Interviewer: The target is a bacterial four helix bundle protein, and its site mixes aromatic and aliphatic side chains with charged ones. How does a binder cover the greasy patches without stranding those charges away from water?

The target sequence is: MNNKNHKTKDNPLTQKADEIARLVYKTSKKFPKDELYDLTSQLRRAAVSIILNIIEGFARKGTKEYRNFLYISYGSLKETKYLLYFAHRENYLNTREYEEILNLTEEVGKMLWATIKTIEKKLNFQ

The starting minibinder, 81 residues long, is: GPLLSEEDREFLLFAGNLILELIEEAKDLEDDPKKKEQFENLRQRITAVIEQVESPELLQSEVGSVLQKFKDILSGIKEVV

Designer: That has to be judged position by position. Every structure and effect here is predicted, and none comes from a binding measurement.

Interviewer: Does L22D, in the binder's first helix, weaken binding?

Designer: Yes, it is predicted to, so the parent sequence stays. Binder Leu22 rests against target Ala21, Arg22 and Tyr25. The mutant cannot be placed reliably, but a short, charged aspartate is probably a poor substitute for that nonpolar cover.

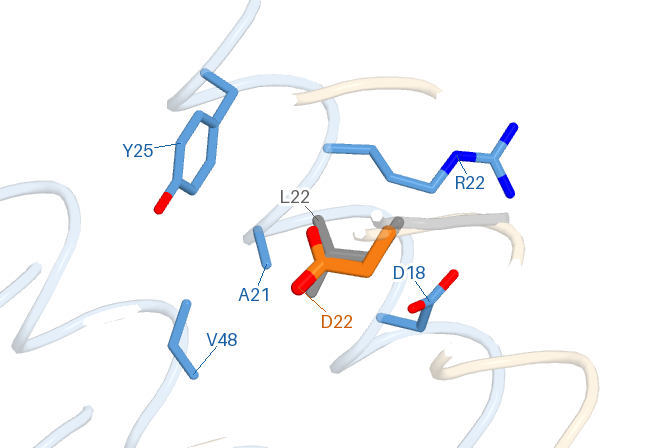
L22D laid onto the parent's pose, with the old side chain gray, the new one orange, and target residues including Ala21, Arg22 and Tyr25 blue. The close-ups each come from a single predicted structure, whose polar contacts are dashed; some don't hold up in repeat predictions, and the text doesn't count them.

Interviewer: Can the E25D mutant out-bind the parent sequence?

Designer: No, it is predicted to fall short. Binder Glu25 lies against target Arg22 and forms a salt bridge with it. Aspartate keeps the charge but is a carbon shorter, so reach may matter, though the mutant's pose is too uncertain to tell.

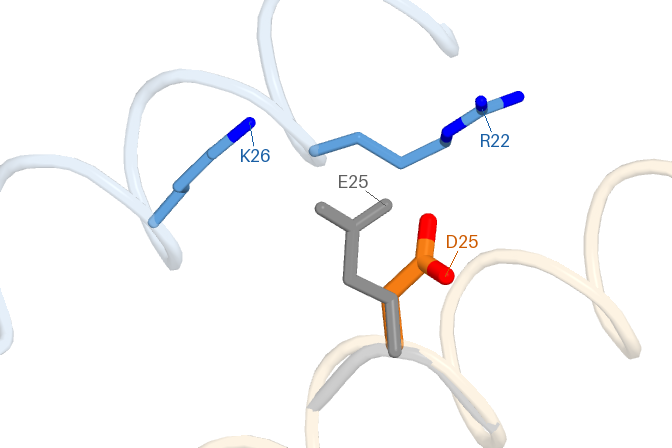
E25D overlaid on the parent's pose, beside target Arg22 and Lys26.

Interviewer: What does L18M do to binding?

Designer: It weakens predicted binding. Binder Leu18 touches target Thr14 and Asp18. Flexible methionine may fit less snugly than branched leucine, but there is no dependable pose to confirm it.

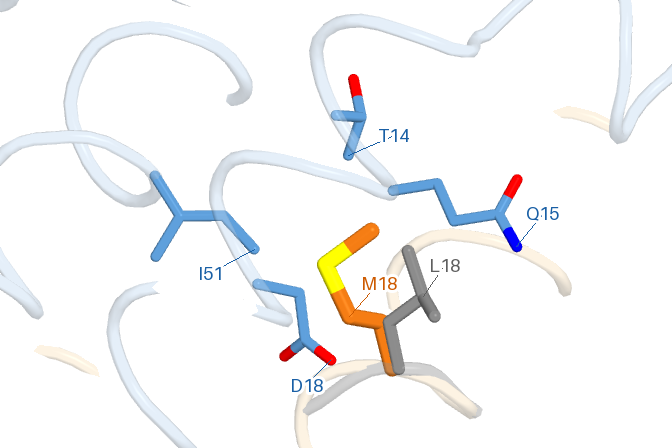
L18M superimposed on the parent's pose, with target Thr14, Gln15, Asp18 and Ile51.

Interviewer: Could you tell me how binding shifts, if at all, with A26L?

Designer: It shifts sharply upward in the prediction, and this mutant becomes the parent sequence. Binder residue 26, in the first helix, meets target Tyr25 either way, and leucine plausibly covers more of the ring. The pose also moves: among other changes, binder Phe11 trades target Phe58 for Lys61, and binder Phe14 picks up Phe58. The gain may therefore extend beyond the mutated position.

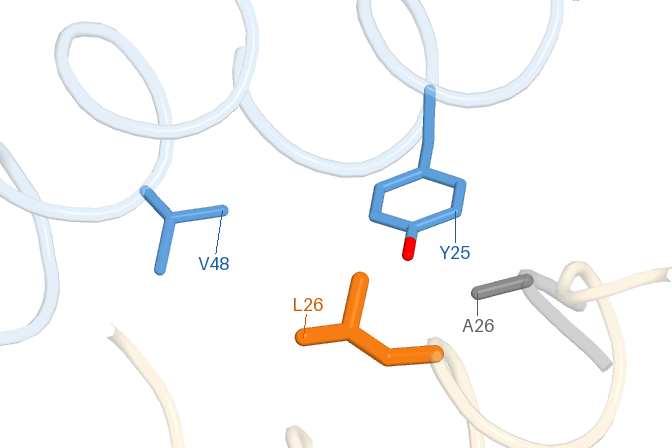
A26L with target Tyr25 and Val48.

Interviewer: Verdict on L74K, in the binder's third helix?

Designer: Beneficial, as modelled, and it is carried forward. Binder Leu74 sits against target Leu52 and Glu56. Lysine keeps those contacts while adding a hydrogen bond to target Asn53 and a salt bridge to Glu56. A hydrocarbon stem with a charged tip seems suited to this border between greasy and polar surface.

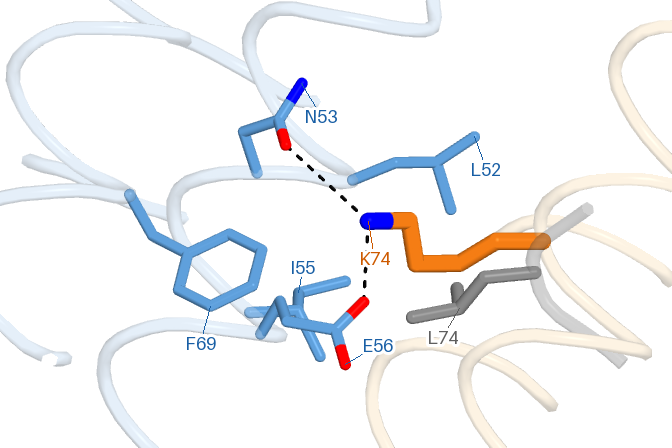
L74K among target Leu52, Asn53, Ile55, Glu56 and Phe69.

Interviewer: Does L29F weaken binding?

Designer: Yes, the predicted loss is large. Binder Leu29, at the end of the first helix, nestles against target Arg22 and Tyr25 and makes a backbone hydrogen bond to target Lys29. Phenylalanine preserves all this, although binder Phe39 loses touch with Tyr25. The rigid ring may fit awkwardly, but the contacts hardly explain so big a drop.

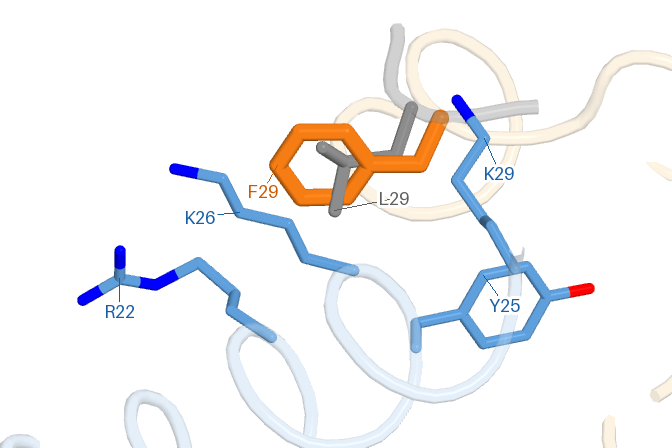
L29F with target Arg22, Tyr25, Lys26 and Lys29.

Interviewer: Can L29E out-bind the parent sequence?

Designer: No, it is computed to fall far short. The glutamate keeps the backbone bond, touches target Lys26 and forms a salt bridge with target Lys29, but it leaves Arg22 and Tyr25. The new charge pair apparently cannot repay the lost packing.

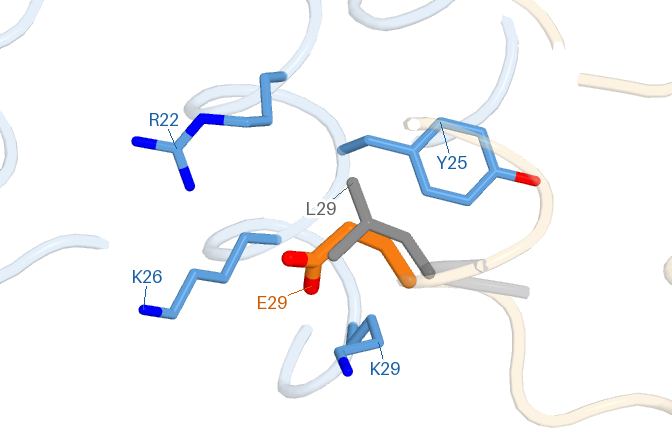
L29E beside target Arg22, Tyr25, Lys26 and Lys29.

Interviewer: What does F70Y do to binding?

Designer: Nothing notable; predicted binding holds steady, and the binder keeps Phe70. Either ring, projecting from the third helix, leans on target Ala59, and the added hydroxyl finds no evident partner.

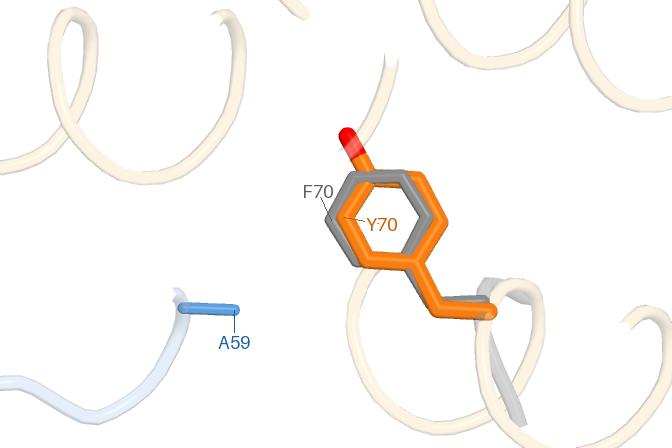
F70Y next to target Ala59.

Interviewer: Can you say whether binding shifts with L22W, and which way?

Designer: It is predicted to shift steeply downward. In the current parent sequence, binder Leu22 contacts target Leu52. With tryptophan the binder takes a different pose, where the new residue meets target Gly75 and Lys78 and hydrogen bonds to the backbone of target Tyr71. The indole is probably too bulky for the original seat. Taken with the aspartate result, this suggests that both size and nonpolar character matter here.

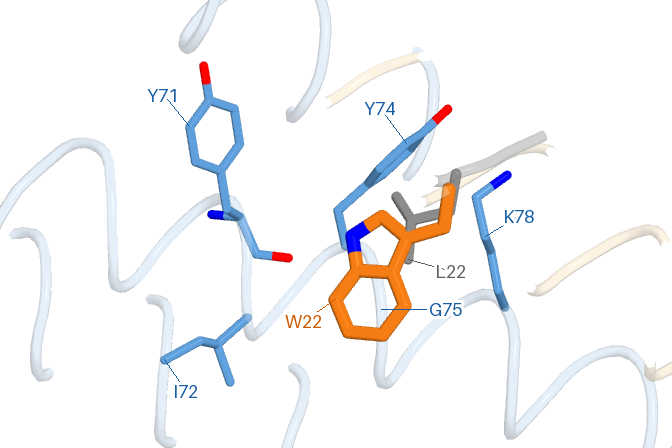
L22W with the old binder laid onto the new pose, near target Tyr71, Gly75 and Lys78.

Interviewer: Verdict on L29A?

Designer: Strongly detrimental, by prediction. Alanine retains the contact with target Tyr25 and the backbone bond to target Lys29, but no longer reaches Arg22. Since smaller, aromatic and charged replacements all do much worse, I infer that leucine's particular shape matters. It stays.

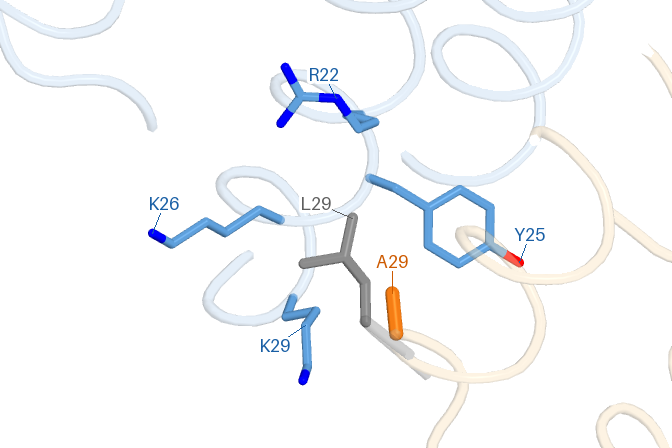
L29A with target Arg22, Tyr25, Lys26 and Lys29.

Interviewer: Does F11R weaken binding?

Designer: No, it strengthens predicted binding and joins the parent sequence. Binder Phe11, early in the first helix, touches only target Lys61. Arginine keeps that contact, lies along target Phe58 and Ala59, and hydrogen bonds to the Ala59 backbone. A target helix ends there, and its exposed carbonyl oxygens plausibly welcome a long, positively charged donor.

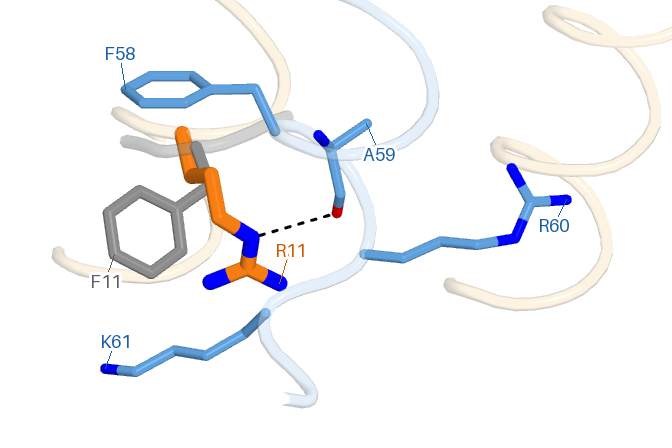
F11R alongside target Phe58, Ala59, Arg60 and Lys61.

Interviewer: Can D31S out-bind the parent sequence?

Designer: No, the prediction is a tie, so Asp31 remains. This binder loop residue exchanges a salt bridge with target Lys29 for a hydrogen bond to the same lysine. A neutral polar partner seems sufficient.

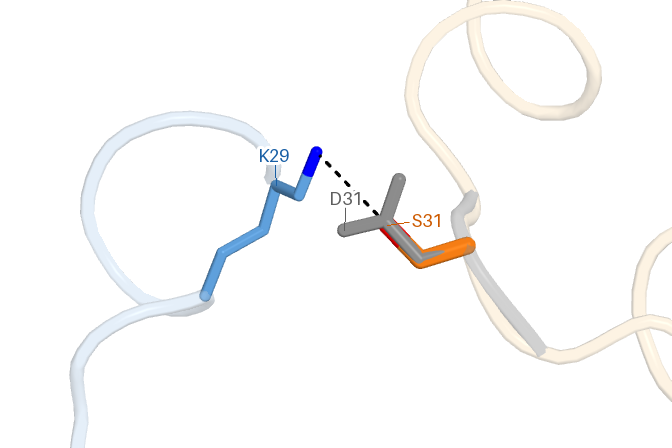
D31S beside target Lys29.

Interviewer: What does L12I do to binding?

Designer: Little is expected to change, and the mutation is not kept. Leucine and isoleucine at this spot in the binder's first helix only graze target Ala59, so moving the branch point probably has little to act on.

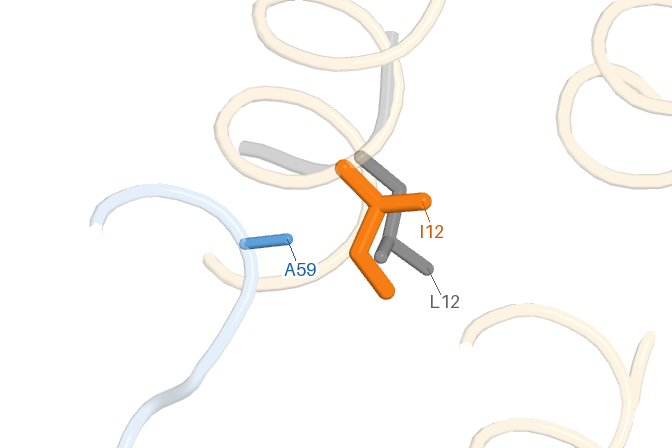
L12I near target Ala59.

Interviewer: Could you tell me how binding moves, if at all, with E21Q?

Designer: It doesn't move appreciably in the prediction, so Glu21 stays in the binder's first helix. Glutamate touches target Thr8 and hydrogen bonds to it, whereas glutamine bonds to target Asp18. That looks like an even exchange of polar partners.

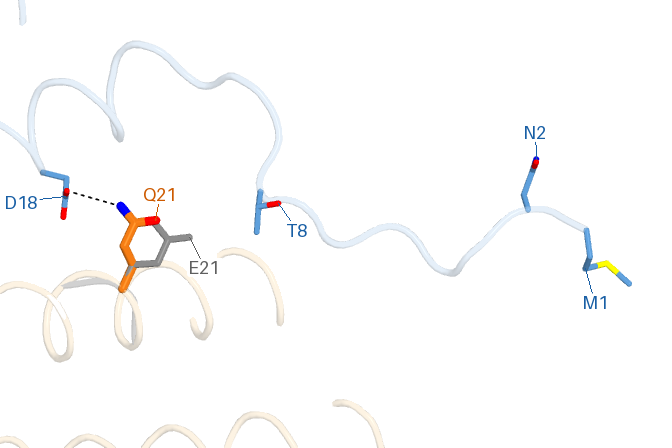
E21Q with target Met1, Asn2, Thr8 and Asp18.

Interviewer: Verdict on F39H, in the binder's second helix?

Designer: Neutral, as computed, and the parent sequence stands. Binder Phe39 rests on target Tyr25, while histidine hydrogen bonds to it instead, and binder Leu29 loses contact with target Lys26. The polar gain may offset the lost packing.

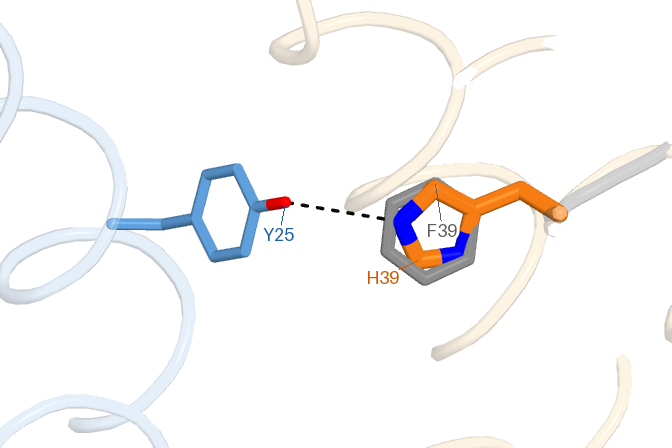
F39H next to target Tyr25.

Interviewer: Does F14N weaken binding?

Designer: No, predicted binding looks unaffected, and Phe14 is retained. In the binder's first helix, its ring spans target Lys7, Thr8, Asn11 and Phe58, whereas asparagine reaches only Thr8. The contacts don't explain why losing so much costs so little.

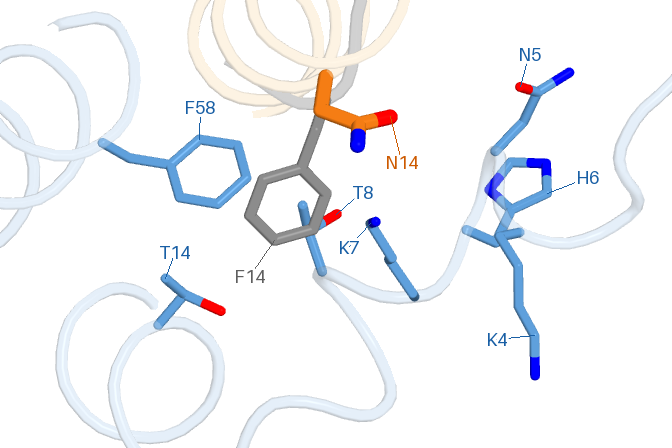
F14N among target residues including Lys7, Thr8, Thr14 and Phe58.

Interviewer: Which design comes out best overall?

Designer: The A26L/L74K/F11R mutant. It is predicted to bind far better than the start, and its interface is modelled with confidence.

Its sequence is: GPLLSEEDRERLLFAGNLILELIEELKDLEDDPKKKEQFENLRQRITAVIEQVESPELLQSEVGSVLQKFKDIKSGIKEVV

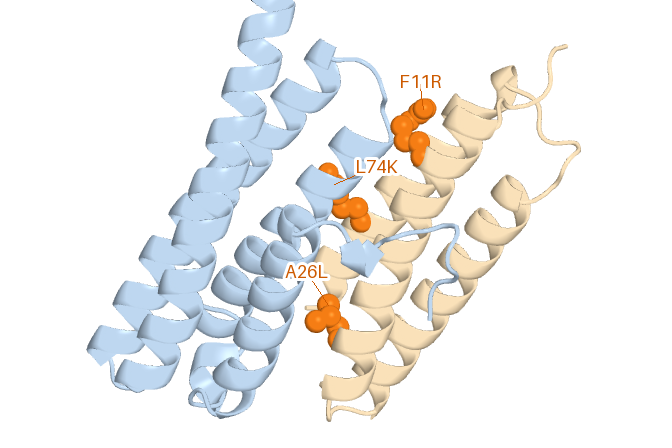
The whole final complex, with the target pale blue, the binder pale orange and the A26L/L74K/F11R side chains as orange spheres.

Interviewer: So what does this target want from a binder?

Designer: The predictions favor a stripe of leucines along the binder's first helix: Leu18 against target Thr8, Thr14 and Ile55, Leu22 against Leu52, Leu26 on Tyr25, and Leu29 among Arg22, Tyr25 and Lys26. Beside that stripe, they favor long, charged side chains that also pack. Binder Arg11 bonds to the backbone of target Ala59, binder Lys74 reaches across target Leu52 to Asn53 and Glu56, and binder Glu25 lies against target Arg22. Binder positions 12, 14, 21, 31, 39 and 70 each tolerate the one alternative tried.

The predictions argue against methionine at binder position 18, aspartate or tryptophan at 22, aspartate at 25 and a return to alanine at 26. At position 29, phenylalanine, glutamate and alanine are all expected to cost heavily, even where a new salt bridge forms.